# Designing a minibinder against an antibiotic biosynthesis monooxygenase

How does a small helical protein cover a surface that mixes oily side chains, exposed backbone and positive charge? Burying nonpolar groups is favorable, but burying polar groups without partners is costly. A site on the antibiotic biosynthesis monooxygenase from a Caldilineaceae bacterium poses this problem for a 71-residue minibinder. All structures and changes in binding described here are computed, not measured.

Target sequence: MAYFATFQGTAAEEHIDTVHEAVRILEQESQGQPGLIRYEFYQSAENPAIFLLFTIWESAADLRAHVASDAHERHVASLPQGAWAIPPVKTDWLRLD

Starting binder: MAKTEFTTQELLAKAQELVEFMSQNPGFTEAELKEEARRLLEELTGGDVDGSDLVWLKFYAGFYYHKYQNR

Predicted complex (target, then binder):
Amino acid sequence: MAYFATFQGTAAEEHIDTVHEAVRILEQESQGQPGLIRYEFYQSAENPAIFLLFTIWESAADLRAHVASDAHERHVASLPQGAWAIPPVKTDWLRLD
Amino acid sequence: MAKTEFTTQELLAKAQELVEFMSQNPGFTEAELKEEARRLLEELTGGDVDGSDLVWLKFYAGFYYHKYQNR
Repeated sequence: MAYFATFQGTAAEEHIDTVHEAVRILEQESQGQPGLIRYEFYQSAENPAIFLLFTIWESAADLRAHVASDAHERHVASLPQGAWAIPPVKTDWLRLD
Repeated sequence: MAKTEFTTQELLAKAQELVEFMSQNPGFTEAELKEEARRLLEELTGGDVDGSDLVWLKFYAGFYYHKYQNR
């Protein structure tokens, strides 16, 4: 029943620190969103430009509502043009039994 | 059978159409961009468009538009 989704993007090298701060704020501001079970950002140990968001929601609709939320809108607006060299892409997952 | 959701690949592909609008209408406003994004998705859904699909479509189009302008 839980919905699992990841988002992975690669920051432009000159914006790694800017993206790091922006995703830190987004993680903080996303706490308490309806249906949220887990919302955690990670930075690749091998390549510091790569960021991964791991999320678990009660439903896919909860994630979709989060994407349309004010917190997410503020996040998008906070980033400079060219912040991403490779834009965040969603992957959703089925838990293996 | 009306389309109600879009995959990432579908949104990336549709973003190219929105980039075309942006290129043909320099000086577009945020409101004009949002309206065109909605129109493009409504052609496939036949009505309601989920707010999250609009966010992603505009985001991907903005990414490609900026990249193409700064080649």

Initially, the binder's third helix supplies most contacts, lying against the target's Phe7, Arg64, Val67 and the loop around Pro87. Each variant is compared with the parent sequence, meaning the best design up to that point.

## Serine 52 to tyrosine

Does predicted binding get worse or better with serine 52 to tyrosine? Most likely neither. Like serine, tyrosine rests against the target's Arg64 and Val67. Elsewhere, contacts are traded: the binder's Thr8, for example, leaves the target's Val89 and hydrogen-bonds to Lys90. The larger side chain seems tolerated, but the parent sequence stays.

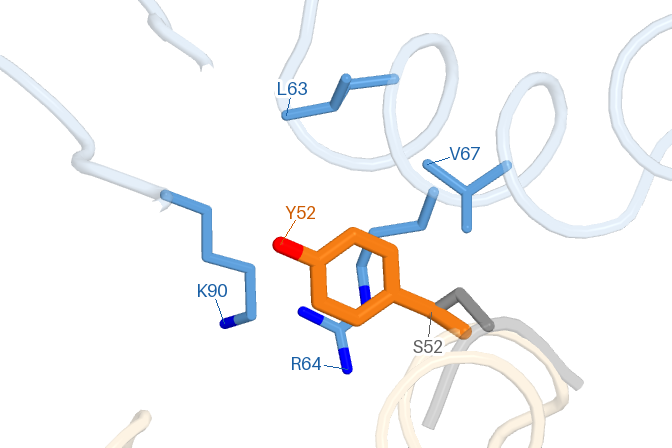
Serine 52 to tyrosine near the target's Arg64 and Val67, with the old side chain gray, the new one orange and target residues blue. Each close-up shows one of several predicted models, with close polar atoms joined by dashes; the discussion ignores those that don't recur across predictions.

## Phenylalanine 59 to leucine and phenylalanine 63 to lysine

Do phenylalanine 59 to leucine and phenylalanine 63 to lysine reduce predicted affinity? Yes, it seems to fall sharply. The two rings on helix 3 cover the target's Trp84, Ala85, Pro87 and Pro88, and without them no reliable bound arrangement emerges. This pairing cannot separate the two effects.

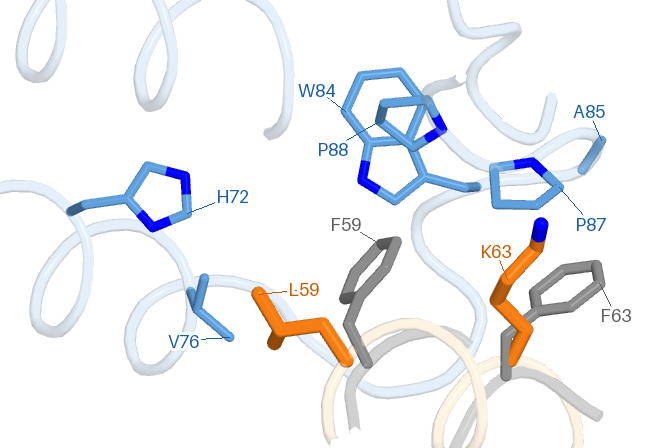
Phenylalanine 59 to leucine and phenylalanine 63 to lysine, overlaid on the earlier pose near the target's Trp84, Pro87 and Pro88.

## Phenylalanine 59 to threonine

Is the phenylalanine 59 to threonine version expected to bind better than the parent sequence? No, it is a far poorer predicted binder, with no dependable placement on the target. Short, polar threonine probably cannot replace a ring lying against the target's Trp84, Pro87 and Pro88.

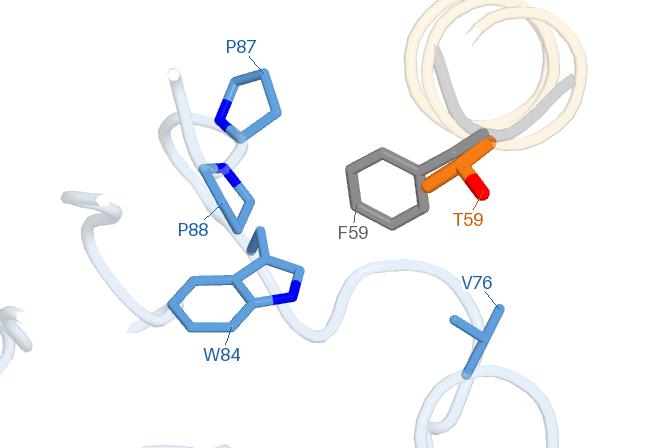
Phenylalanine 59 to threonine, overlaid on the earlier pose near the target's Trp84, Pro87 and Pro88.

## Phenylalanine 59 to histidine

Is the target predicted to be bound less tightly after phenylalanine 59 to histidine? No, about equally tightly. Histidine only grazes the target's Val76, Trp84 and Pro88, while the binder's Trp56 gains contact with Pro88. A flat ring may be what matters here, even a polar one. The parent sequence keeps phenylalanine.

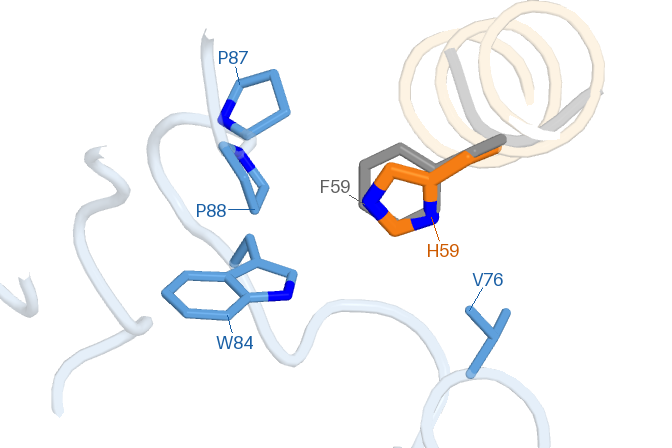
Phenylalanine 59 to histidine near the target's Val76, Trp84 and Pro88.

## Glutamine 69 to lysine

How does glutamine 69 to lysine alter the modelled interaction? It is greatly enhanced, and this variant becomes the parent sequence. Neither side chain, near the end of helix 3, keeps steady contact with the target. The binder's Trp56 now reaches the target's Pro88 and its Phe59 reaches Val76, but the contacts do not reveal how lysine brings this about.

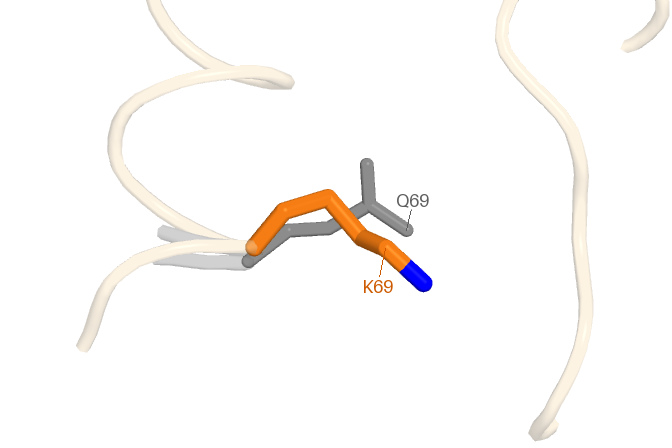
Glutamine 69 to lysine, with no target residue close enough to draw.

## Tryptophan 56 to glutamine and histidine 66 to glutamine

Does predicted binding get worse or better with tryptophan 56 to glutamine and histidine 66 to glutamine? Much worse, most likely. Tryptophan spans the target's Phe7, Val67 and Pro88, whereas glutamine retains only Val67. Binder position 66 gains a hydrogen bond to the target's Gln81 but loses Gly82. Reduced nonpolar burial is a plausible cause, though neither edit is isolated.

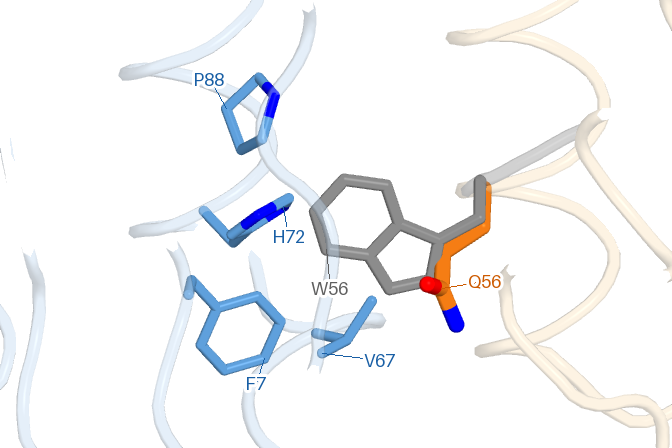
Tryptophan 56 to glutamine near the target's Phe7, Val67 and Pro88.

## Threonine 8 to serine and phenylalanine 63 to tyrosine

Do threonine 8 to serine and phenylalanine 63 to tyrosine reduce predicted affinity? No, it seems to increase, and both edits enter the parent sequence. Serine, on helix 1, keeps contact with the target's Val89 and adds a hydrogen bond to the Lys90 backbone. Tyrosine stays against Pro87 and hydrogen-bonds to the Ala85 backbone, where phenylalanine simply rests against that residue. Satisfying exposed backbone may explain the gain, but either edit or both could be responsible.

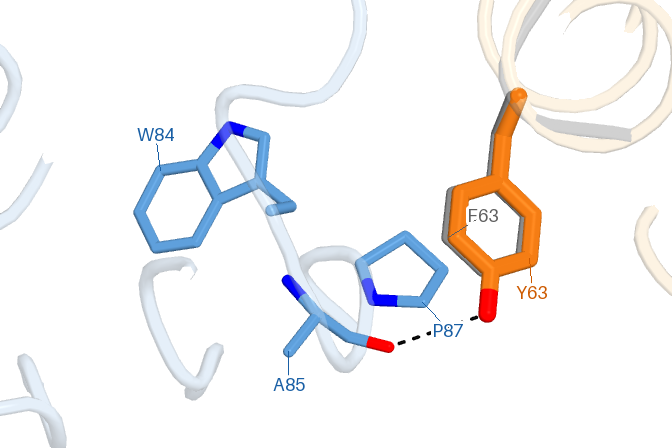
Phenylalanine 63 to tyrosine near the target's Ala85 and Pro87.

## Leucine 12 to isoleucine

Is the leucine 12 to isoleucine version expected to be the better binder? No, it is predicted to be poorer. Leucine, on helix 1, brushes the target's Pro87 and Val89, while isoleucine brushes only Val89. The binder's His66 also loses the target's Gly82, hinting that side-chain shape here affects how the helices sit.

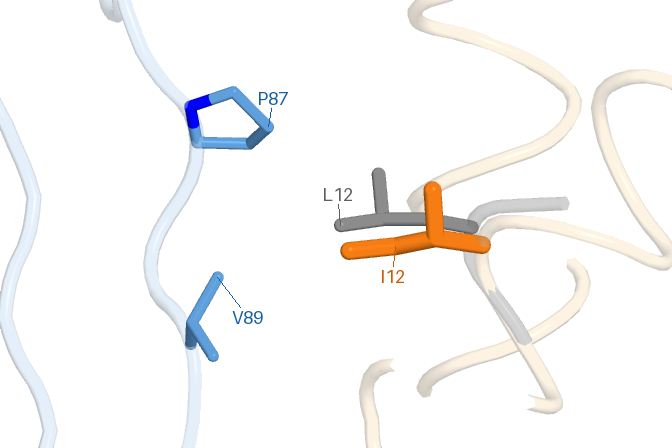
Leucine 12 to isoleucine near the target's Pro87 and Val89.

## Tryptophan 56 to tyrosine and tyrosine 60 to leucine

Is the target predicted to be bound less tightly after tryptophan 56 to tyrosine and tyrosine 60 to leucine? Yes, far less tightly, and the complex cannot be modelled with confidence. Position 56 gets a smaller ring for covering the target's Phe7, Val67 and Pro88. Leucine lacks the hydroxyl with which the binder's Tyr60 can hydrogen-bond to the Pro88 backbone. Either loss could matter.

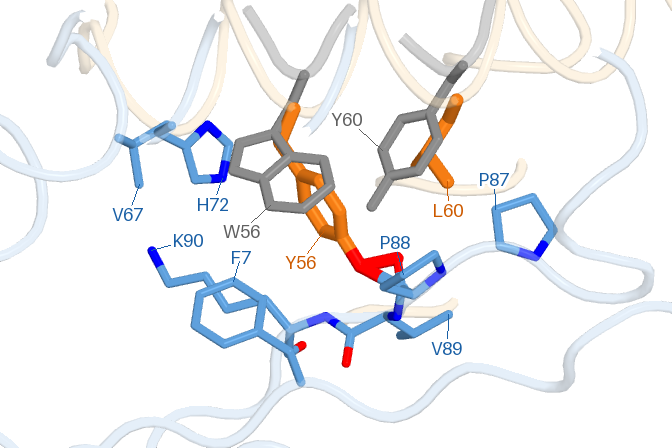
Tryptophan 56 to tyrosine and tyrosine 60 to leucine near the target's Phe7, Val67, Pro87 and Pro88.

## Leucine 12 to phenylalanine

How does leucine 12 to phenylalanine alter the modelled interaction? It is greatly diminished. Yet the ring meets the target's Pro87 and Val89 more fully than leucine does, and the binder's His66 trades contact with the target's Gly82 for a hydrogen bond to Gln81. These contacts do not explain the drop; more contact need not mean a better fit.

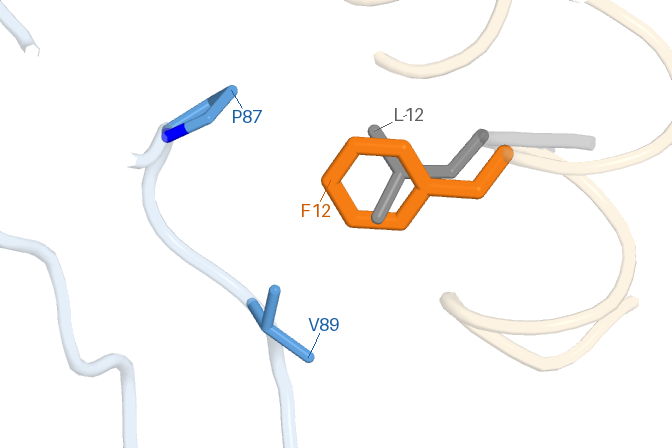
Leucine 12 to phenylalanine near the target's Pro87 and Val89.

## Leucine 12 to valine

Does predicted binding get worse or better with leucine 12 to valine? Much worse, most likely. Valine loses leucine's light contact with the target's Pro87 and Val89, and the binder's His66 makes the same trade again. Since larger, smaller and differently branched replacements all suffer, leucine's particular shape may support the binder's own packing.

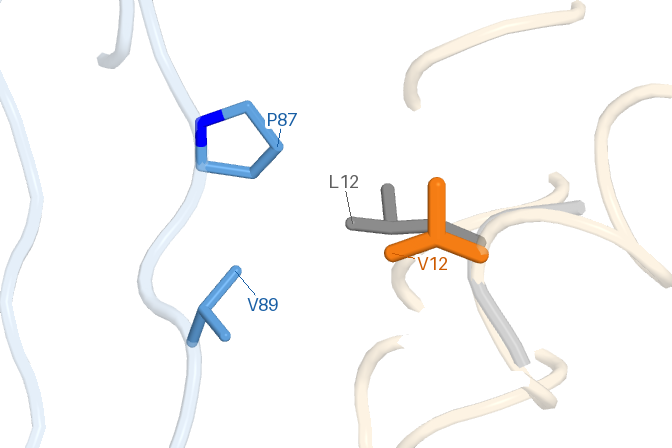
Leucine 12 to valine near the target's Pro87 and Val89.

## Glutamate 5 to arginine

Does glutamate 5 to arginine reduce predicted affinity? Yes, it seems to decrease steeply. Glutamate, in a loop before helix 1, lies against the target's Arg64, whereas arginine makes no lasting contact. Repulsion between two positive charges is a reasonable inference.

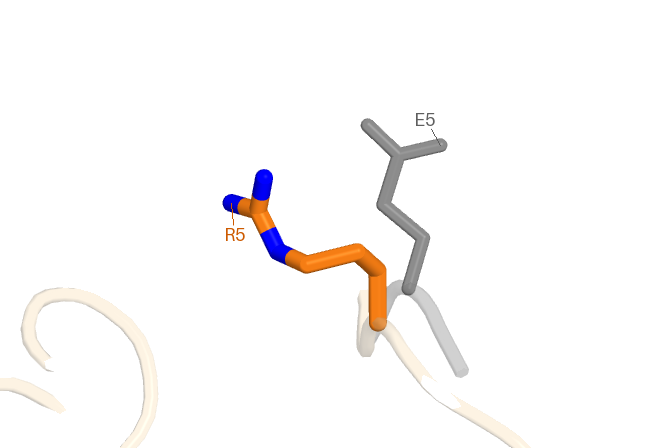
Glutamate 5 to arginine, with the old binder overlaid on the new pose and no target residue close enough to draw.

## Phenylalanine 59 to leucine

Is phenylalanine 59 to leucine, on its own, expected to give a better binder? No, the prediction is far poorer, with no trustworthy bound arrangement. In this parent sequence, the ring touches the target's Val76, Trp84 and Pro88. Nonpolar leucine suffers where histidine earlier holds level, suggesting that flat shape counts for more than oiliness.

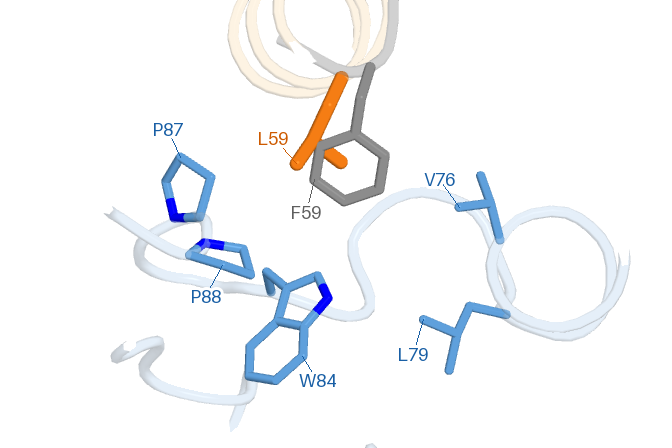
Phenylalanine 59 to leucine near the target's Val76, Trp84 and Pro88.

## Glutamate 5 to isoleucine

Is the target predicted to be bound less tightly after glutamate 5 to isoleucine? No, more tightly, and the edit joins the parent sequence. Isoleucine only skims the target's Arg64, making less contact than glutamate, so contacts do not account for the gain. Position 5 apparently needs no negative charge, even though arginine suits it poorly.

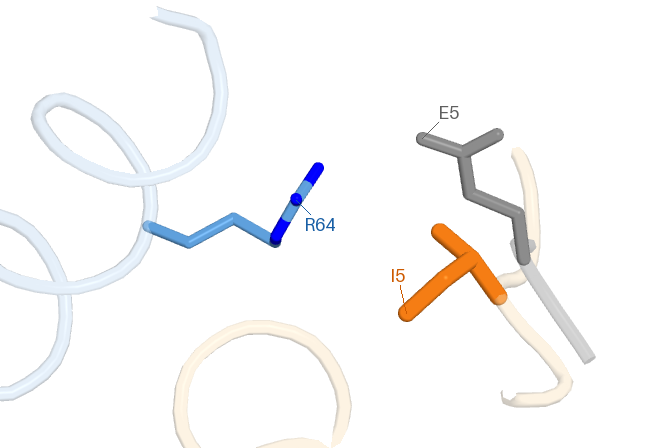
Glutamate 5 to isoleucine near the target's Arg64.

## Glutamine 9 to tryptophan and tyrosine 60 to arginine

How do glutamine 9 to tryptophan and tyrosine 60 to arginine alter the modelled interaction? It is severely diminished, and the binder's placement becomes uncertain. Glutamine, on helix 1, just reaches the target's Val89, while tyrosine lies on Pro87 and bonds to the Pro88 backbone. Added bulk, the lost tyrosine or both may be responsible.

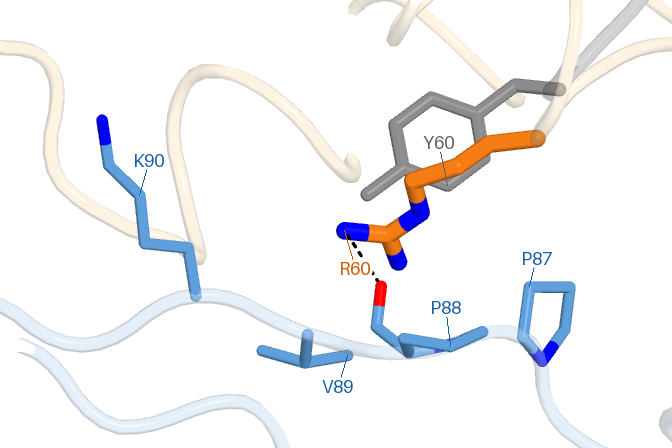
Tyrosine 60 to arginine near the target's Pro87 and Pro88.

## Phenylalanine 59 to valine

Does predicted binding get worse or better with phenylalanine 59 to valine? Far worse, most likely. Valine keeps the target's Val76 but loses Trp84 and Pro88, and the hydrogen bond from the binder's Glu30 to the target's Gln81 disappears. Again, a ring appears necessary to span this patch.

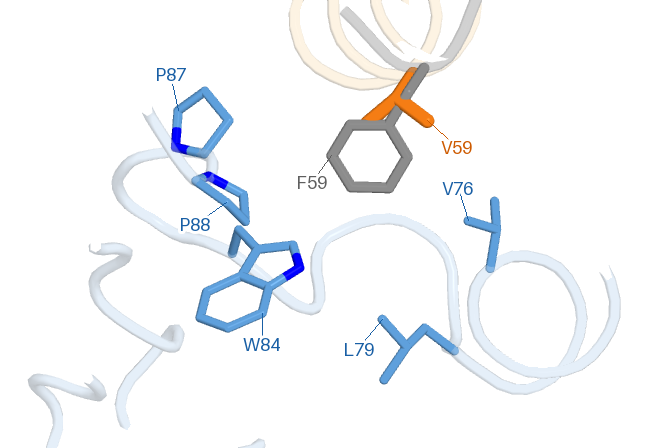
Phenylalanine 59 to valine near the target's Val76, Trp84 and Pro88.

## Histidine 66 to lysine

Does histidine 66 to lysine reduce predicted affinity? Yes, it seems to drop greatly. Histidine sits against the target's Gln81 and Gly82, whereas lysine hydrogen-bonds to the backbone of Ala77 and Leu79. The binder shifts, gaining some contacts but losing others, including the salt bridge from its Asp50 to the target's Arg64. The new bonds may come at the expense of the overall fit.

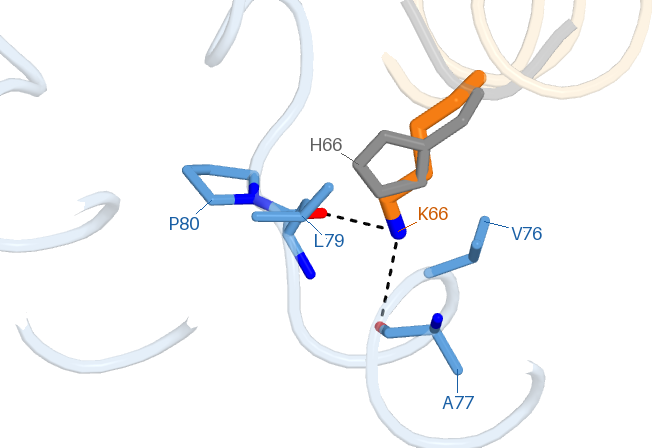
Histidine 66 to lysine near the target's Ala77 and Leu79, with the old binder overlaid on the new pose.

## Tyrosine 60 to tryptophan

Is the tyrosine 60 to tryptophan version expected to be the better binder? No, it is predicted to be much poorer and finds no convincing position on the target. Tryptophan is aromatic but bulkier and lacks a hydroxyl. It probably cannot reproduce tyrosine's fit against the target's Pro87 and hydrogen bond to the Pro88 backbone.

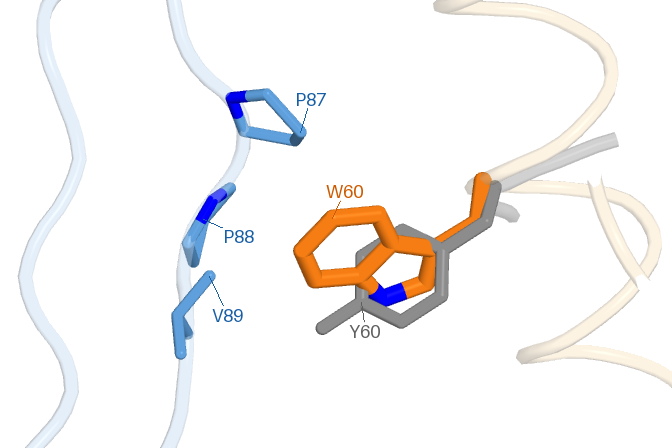
Tyrosine 60 to tryptophan, overlaid on the earlier pose near the target's Pro87 and Pro88.

## What the predictions favor

The best design combines glutamate 5 to isoleucine, threonine 8 to serine, phenylalanine 63 to tyrosine and glutamine 69 to lysine. Its interface is confidently modelled, and its predicted binding is far better than the starting binder's.

Final binder: MAKTIFTSQELLAKAQELVEFMSQNPGFTEAELKEEARRLLEELTGGDVDGSDLVWLKFYAGYYYHKYKNR

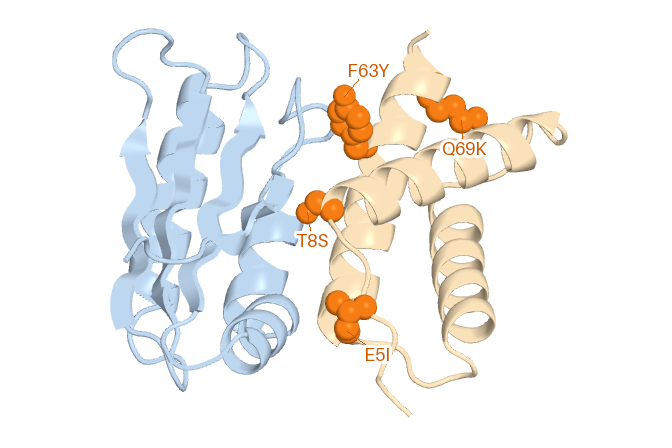
The final complex, with the target pale blue, the binder pale orange and side chains that differ from the start as orange spheres.

The predictions favor an aromatic face on the binder's third helix. Trp56 covers the target's Phe7, Val67 and Pro88, although it is only ever replaced alongside another edit. Position 59 needs a flat ring against the target's Val76, Trp84 and Pro88, and position 60 favors tyrosine. The binder's Ser8, Tyr60 and Tyr63 offer hydroxyls to the target backbone at Lys90, Pro88 and Ala85, respectively.

At the edges, the binder's Asp50 pairs with the target's Arg64, and its Glu30 and His66 meet Gln81. The binder's Leu12, Ile5 and Lys69 are favored despite little or no direct contact, while position 52 accepts serine or tyrosine. The predictions argue against non-aromatic residues at 59, tryptophan at 60, lysine at 66, arginine at 5 and changes of shape at 12.